Biochemist: A methionine sits amid the largely basic helical site on this target, the CRISPR system Cms protein Csm2 from Desulfobacterales.

The target sequence is MNFWKDKEKGHVNAELFSKEAERMAEKLGNEGKNFKGKIDKNKSSQIRKFYDELVRLADEVRHAPERWPLIEPRVHMLVAKAAYASGRGLVSDGFRGFIQDGATSVSNPEELQIWKDYFESIIGFFKMKYPKD

The starting 93-residue minibinder is MSNEEYFREFEKLWRKFRRLFRKLRRKRREGASSSEIEKIKKKIEKVAEKLAKLFAEHDGNEEAAKFLYKFAINAADSGDLSDDFVDFLFDDD

This is the structural model for those sequences.
């Protein structure tokens, strides 16, 4: 997961919020469709549970950046929950991989905020494509 | 191991981890002996080690596996986790 166009200058990779988010939403939809073309895995209700927790973690570290060493392990525990959800057939392996990539790519509070915004963009495109899942 | 076998095994270990963690919290509330608490903690440690190893072998992320193990041990040792995070982590849905 590539958060930066130029890390040293603090320039965020803006394609995360457009082209990359739309591509990921399409991938999750394709992986989530059953044989009838209906979303069965990766329902908005399931992927939003992870997003809501990510928002909670991001808000906590934004208000108290010094607590990052205590919050970072909780970010990594999202991977364990995603693996469990995948084993239950609630999310696709591609979604589990997305959570793993995000949690392992984030190394500081700023990157957690960028990942949260990227995930929000993915949900936006997903809801646009599958408004009644 | 296949992805399906990995997730099936991970699910087994996760259910055991959740059961032991809930037992530990219940036994602490009941005032169980230090010996009984320590036995449950050792069982949690063994399950956490297996989860972390399975994770590292399948995903190749040794750093995340270390955090999973360390976090599970710290959770077993204290109640410093927020209620919201604990509810998220162990929610069956």
């Amino acid at each position: 997961m590539n958060f930066w166009k130029d890390k040293e200058k603090g320039h965020v990779n803006a394609e995360l919020f457009s082209k990359e988010a739309e591509r990921m939403a399409e991938k999750l939809g394709n992986e989530g469709k059953n044989f009838k073309g209906k979303i069965d895995k990766n329902k908005s209700s399931q992927i939003r549970k992870f997003y809501d927790e990510l928002v909670r973690l991001a808000d906590e570290v934004r208000h108290a950046p010094e607590r990052w060493p205590l919050i970072e392990p909780r970010v990594h525990m999202l991977v364990a929950k995603a693996a469990y959800a995948s084993g239950r057939g609630l999310v696709s392996d591609g979604f589990r991989g997305f959570i793993q990539d995000g949690a392992t790519s984030v190394s500081n509070p700023e990157e957690l905020q960028i990942w949260k915004d990227y995930f929000e963009s993915i949900i936006g495109f997903f809801k646009m494509k599958y408004p009644k899942d | 191991m296949s992805n399906e076998e990995y997730f099936r095994e991970f699910e087994k270990l996760w259910r055991k981890f959740r059961r032991l963690f809930r037992k530990l919290r219940r036994k602490r509330r009941e005032g169980a002996s230090s010996s009984e608490i320590e036995k449950i903690k050792k069982k949690i440690e063994k399950v956490a080690e297996k989860l972390a190893k399975l994770f590292a072998e399948h995903d190749g992320n040794e750093e995340a596996a270390k955090f999973l193990y360390k976090f599970a041990i710290n959770a077993a040792d204290s109640g410093d986790l927020s209620d919201d995070f604990v509810d998220f982590l162990f929610d069956d849905d």

Structural biologist: That is the target's Met77. All structures and outcomes here come from computation, not experiment. Substitutions are always in the binder, and the residues they contact are the target's.

Biochemist: What about phenylalanine 88 to tyrosine?

Structural biologist: Phe88, in helix 4, nestles among Phe50, Glu53, Leu78 and Lys81. The candidate is predicted to bind more weakly and has no reliable pose. This partly greasy pocket may not accommodate a hydroxyl.

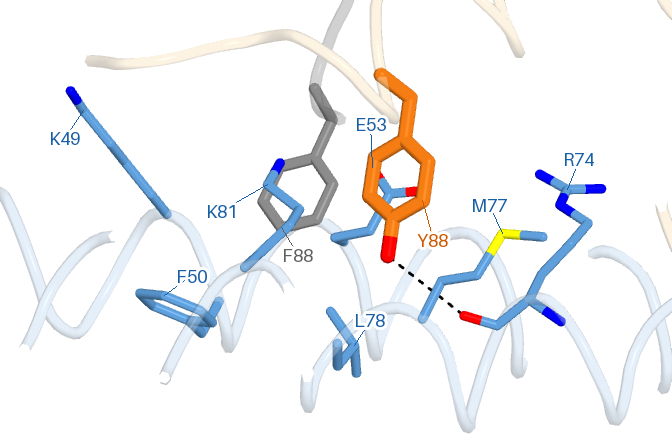
Phenylalanine 88 to tyrosine near Phe50, Leu78 and Lys81, with the old side chain gray, the new orange and target residues blue. Only one of the repeated predictions is pictured each time, with dashes for its possible hydrogen bonds; the text goes by what most predictions agree on, which may be fewer bonds.

Biochemist: Phenylalanine 85 to leucine?

Structural biologist: Phe85, on the same helix, lies against Arg74 and Met77. Leucine underperforms in silico, leaving the placement uncertain. A flat ring probably covers those long side chains better.

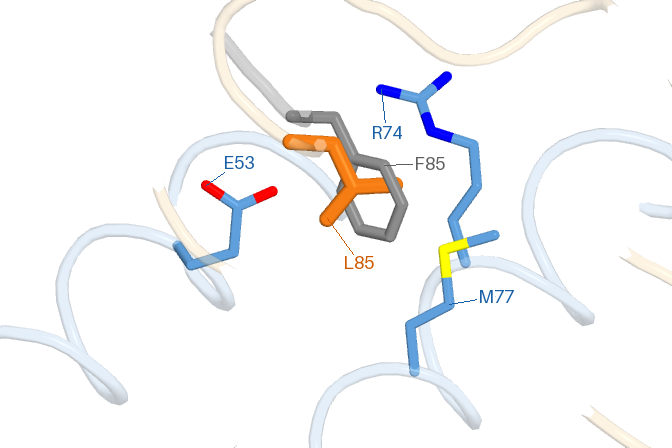
Phenylalanine 85 to leucine near Glu53, Arg74 and Met77.

Biochemist: Phenylalanine 90 to tyrosine?

Structural biologist: Phe90 only grazes Lys81. The substitution is expected to hurt, and no dependable pose emerges. So slight a contact doesn't explain that.

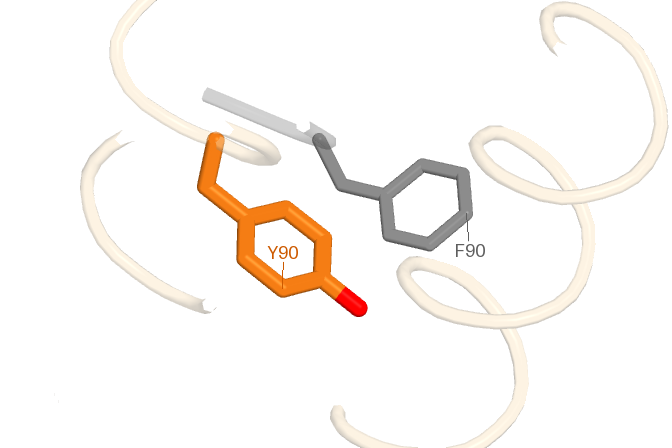
Phenylalanine 90 to tyrosine, with no target residue near enough to draw.

Biochemist: And phenylalanine 88 to leucine?

Structural biologist: This removes the ring beside Phe50 and Leu78. Predicted binding is weaker, with no trustworthy arrangement. Taken with tyrosine, that suggests the pocket prefers a large, wholly nonpolar side chain.

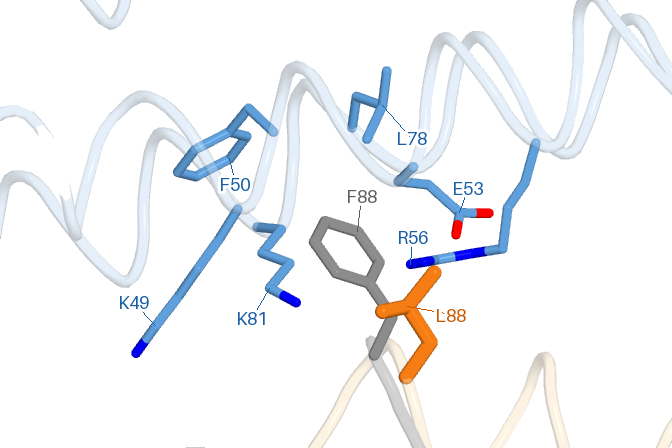
Phenylalanine 88 to leucine near Phe50, Leu78 and Lys81.

Biochemist: Glutamate 11 to aspartate?

Structural biologist: Glu11, in helix 1, rests on Tyr84. The candidate performs about the same in silico and is not kept. Aspartate retains the contact and adds a hydrogen bond to Tyr84, apparently worth little.

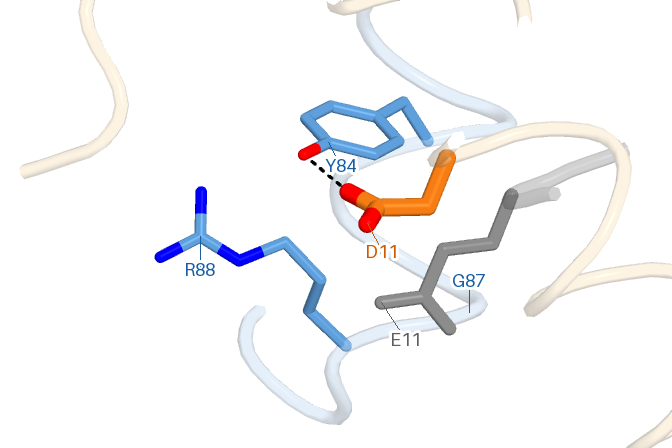
Glutamate 11 to aspartate near Tyr84 and Arg88.

Biochemist: Phenylalanine 7 to alanine, with phenylalanine 71 to histidine?

Structural biologist: Phe7 meets Ser86 and Gly87, while Phe71, in helix 3, covers Pro73, Arg74 and Met77. The pair underperforms in silico, without a credible pose. Either loss of nonpolar surface could be responsible.

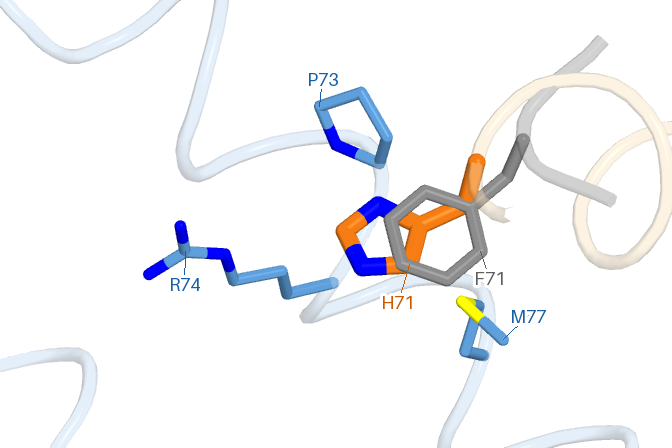
Phenylalanine 71 to histidine near Pro73, Arg74 and Met77.

Biochemist: Asparagine 3 to methionine, phenylalanine 7 to isoleucine, aspartate 59 to glutamate and leucine 68 to asparagine?

Structural biologist: Asn3 has no steady partner, Phe7 meets Ser86 and Gly87, Asp59 forms a salt bridge with Arg96, and Leu68 touches Met77. Together they are expected to hurt, and the docking is unresolved. Lost packing on Met77 is one possibility among several.

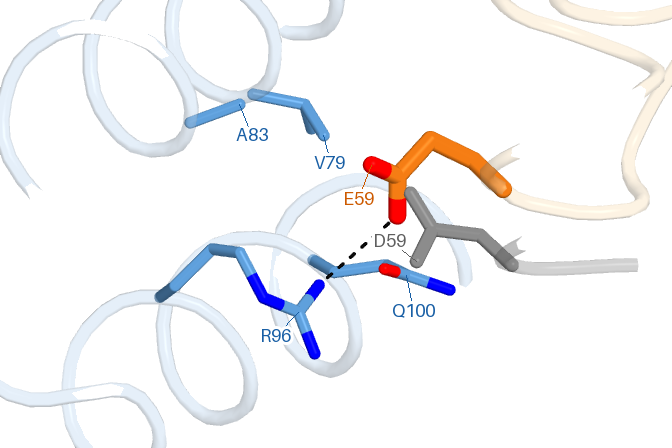
Aspartate 59 to glutamate near Arg96 and Gln100.

Biochemist: Phenylalanine 67 to tyrosine, phenylalanine 71 to histidine, leucine 89 to glutamate and aspartate 92 to proline?

Structural biologist: Phe67 lies over Glu72, Pro73 and His76, Phe71 and Leu89 flank Met77, and Asp92 has a backbone hydrogen bond with Arg88. This candidate is predicted to bind more weakly, with no convincing pose. Polar groups around Met77 may be unwelcome, though no substitution is isolated.

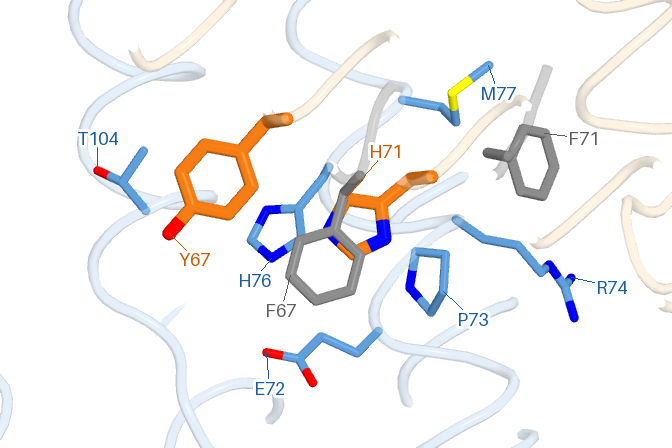
Phenylalanine 67 to tyrosine and phenylalanine 71 to histidine near Pro73, His76 and Met77.

Biochemist: Asparagine 61 to leucine?

Structural biologist: Asn61, in the loop before helix 3, brushes Gln100 and Thr104. The candidate is predicted to bind far more tightly and becomes the current lead. Leucine settles on Val79 and Ala83, while the binder's Phe7 gains Tyr84 and Arg88, and its Phe55 gains Ala80. Covering that nonpolar patch plausibly seats the whole binder better.

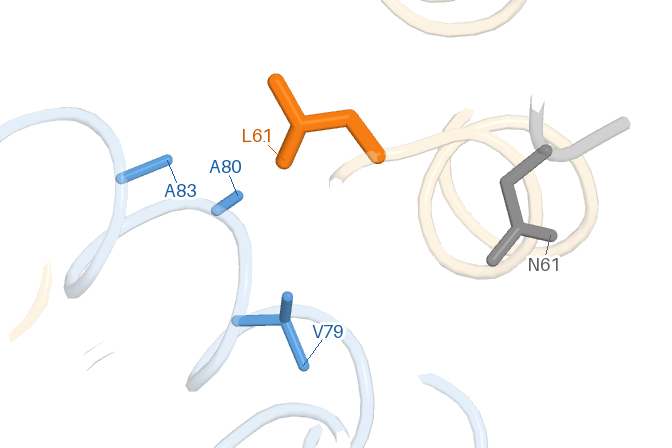
Asparagine 61 to leucine near Val79, Ala80 and Ala83, with the old binder laid onto the new pose.

Biochemist: Phenylalanine 10 to tyrosine, glutamate 63 to arginine, phenylalanine 67 to lysine and phenylalanine 71 to lysine?

Structural biologist: Phe10 touches Ala83 and Tyr84, Glu63 touches Thr104, Phe67 covers Glu72, Pro73 and His76, and Phe71 covers Arg74 and Met77. The set underperforms the current lead badly in silico, and its placement is unreliable. Trading rings for positive charges near Arg74 could contribute, but the effects cannot be separated.

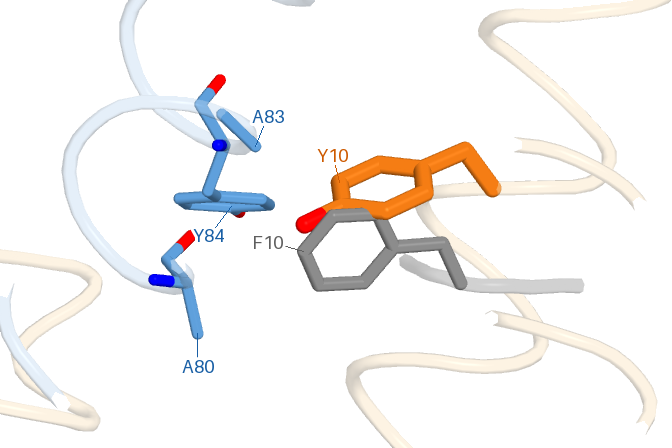
Phenylalanine 10 to tyrosine near Ala80, Ala83 and Tyr84.

Biochemist: Glutamate 11 to aspartate, now on the current lead?

Structural biologist: Glu11 still rests on Tyr84. Predicted binding is essentially unchanged, so the lead stays. The hydrogen bond to Tyr84 reappears, and the binder's tail swaps an Asp91 salt bridge to Lys49 for one from Asp92 to Arg88, perhaps an even trade.

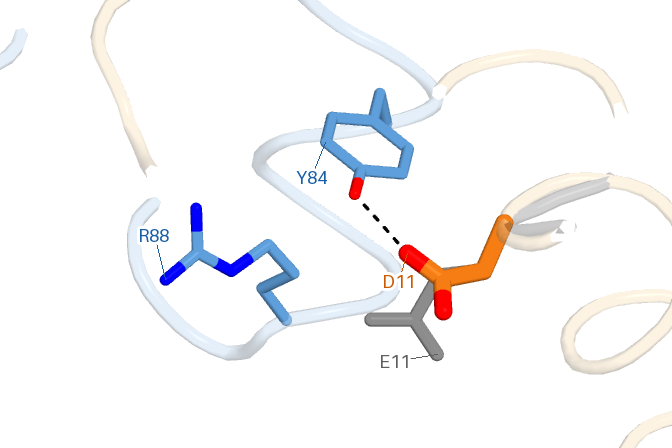
Glutamate 11 to aspartate near Tyr84 and Arg88.

Biochemist: Glutamate 11 to aspartate together with phenylalanine 67 to glutamine?

Structural biologist: The old residues touch Tyr84 and the stretch of Glu72, Pro73 and His76, respectively. This pair outperforms in silico and becomes the current lead. Asp11 bonds to Tyr84, Gln67 keeps His76, and the binder's Trp14 gains Met77, though its Leu61 leaves Ala83. Since aspartate alone is neutral, glutamine probably makes the difference, perhaps suiting this partly polar edge.

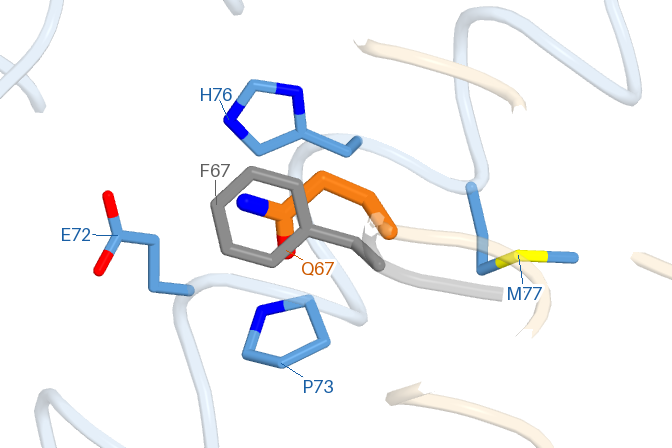
Phenylalanine 67 to glutamine near Glu72, Pro73 and His76.

Biochemist: Phenylalanine 7 to lysine, with asparagine 74 to glutamine?

Structural biologist: Phe7 spans Tyr84, Gly87 and Arg88, and Asn74 skims Leu70 and Pro73. The candidate is predicted to bind much more weakly. Lys7 merely brushes Gly87, the binder's Asp11 loses its packing on Tyr84, and Gln74 stays peripheral. The missing ring is the likelier cause, though it isn't tested alone.

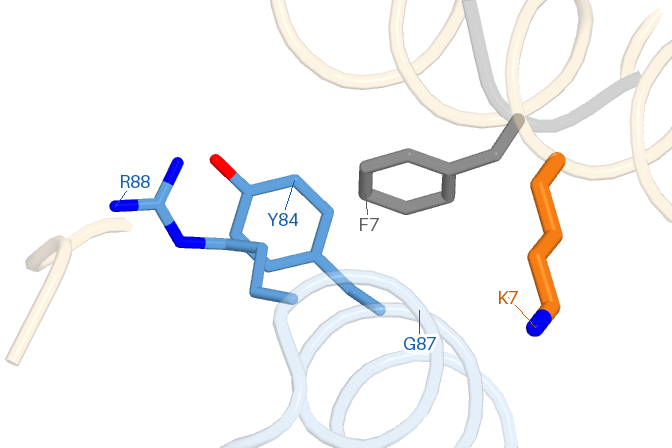
Phenylalanine 7 to lysine near Tyr84, Gly87 and Arg88.

Biochemist: Aspartate 59 to tyrosine and serine 82 to aspartate?

Structural biologist: Neither holds a steady contact in the current lead. The pair makes no real difference in silico and is dropped. Tyr59 finds no partner. Asp82 forms a salt bridge with Arg74 but sits near negative Glu60, and the binder's Asp80 loses its bridge to Arg67, so the effects may cancel.

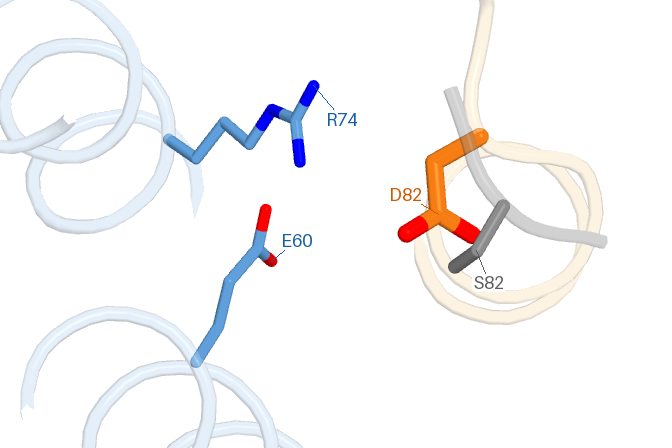
Serine 82 to aspartate near Glu60 and Arg74.

Biochemist: Phenylalanine 10 to tyrosine by itself?

Structural biologist: Phe10 sits against Ala83 and Tyr84. The substitution is expected to hurt greatly. Tyrosine keeps both contacts and even hydrogen-bonds to the backbone of Ala80, so contacts alone don't explain it. Burying a hydroxyl there may cost more than the bond repays.

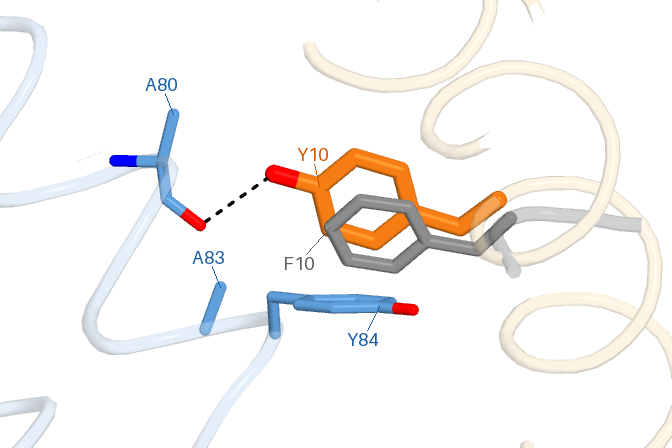
Phenylalanine 10 to tyrosine near Ala80, Ala83 and Tyr84.

Biochemist: Phenylalanine 55 to leucine, aspartate 59 to tyrosine, glutamate 63 to lysine and asparagine 74 to glutamine?

Structural biologist: Phe55 touches Ala80, Asp59 has no steady partner, Glu63 meets Thr104, and Asn74 skims Leu70 and Pro73. The combination is expected to help and becomes the current lead. Lys63 lies along His76, and the binder's Trp14 gains Lys81. Leu55 grazes Ala80 and Ala83, Gln74 also brushes Pro69, and Tyr59 stays free. The fit may shift favorably, but no single substitution can take the credit.

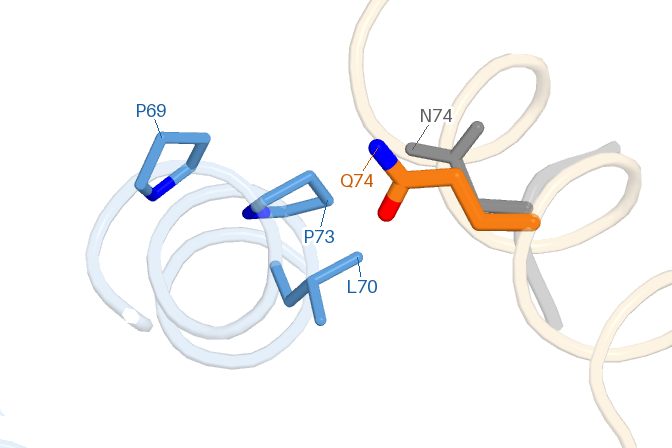
Asparagine 74 to glutamine near Pro69, Leu70 and Pro73.

Biochemist: Leucine 61 to arginine?

Structural biologist: Leu61 now leans on Arg96. Arginine underperforms in silico and is not kept. It lies against Gln100 instead, possibly repelled by Arg96. Like the original asparagine, it may be too polar here.

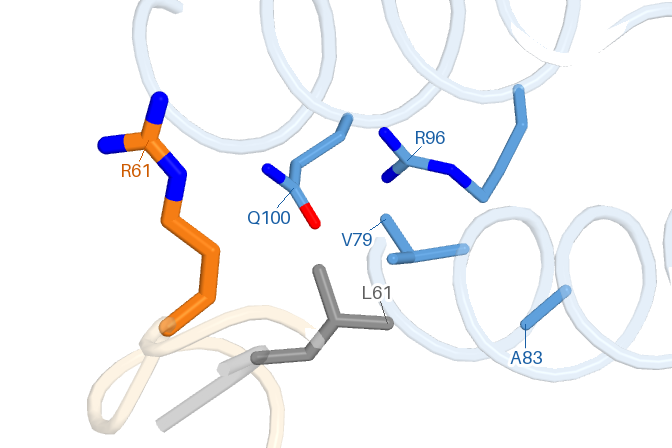
Leucine 61 to arginine near Val79, Arg96 and Gln100.

Biochemist: Which design comes out best overall?

Structural biologist: The current lead, which carries Asp11, Leu55, Tyr59, Leu61, Lys63, Gln67 and Gln74. It has a confidently modelled interface and is predicted to bind far more tightly than the start.

Its sequence is MSNEEYFREFDKLWRKFRRLFRKLRRKRREGASSSEIEKIKKKIEKVAEKLAKLLAEHYGLEKAAKQLYKFAIQAADSGDLSDDFVDFLFDDD

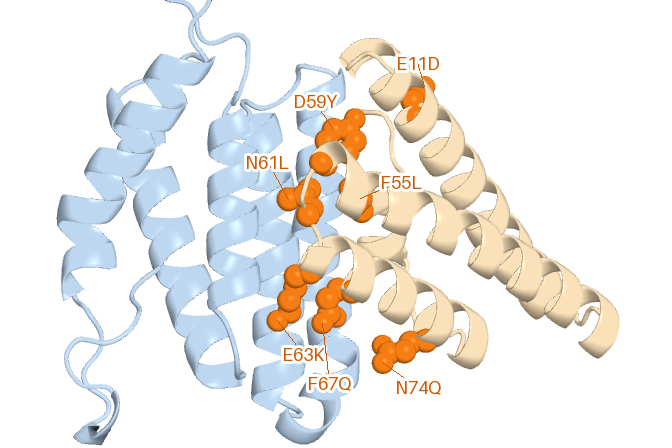
The final complex, with the target pale blue, the binder pale orange and side chains that differ from the start as orange spheres.

Biochemist: What does this target want from a binder?

Structural biologist: The predictions favor nonpolar cover along the target helix running from Pro73 to Tyr84. In the binder, that means Phe71 and Phe85 around Met77, alongside Leu68 and Leu89, with Phe88 in the pocket by Phe50 and Leu78, and Phe7, Phe10 and Trp14 around Tyr84. Leucine is preferred at binder position 61, while the edge by the target's His76 accepts glutamine at 67 and lysine at 63, and either acid serves at 11.

They disfavor tyrosine at binder positions 10, 88 and 90, leucine at 85 and 88, and arginine at 61. Replacing the rings at 7 and 71 also looks risky, though that evidence comes only from combined substitutions. An extra hydrogen bond or salt bridge is no guarantee of tighter predicted binding.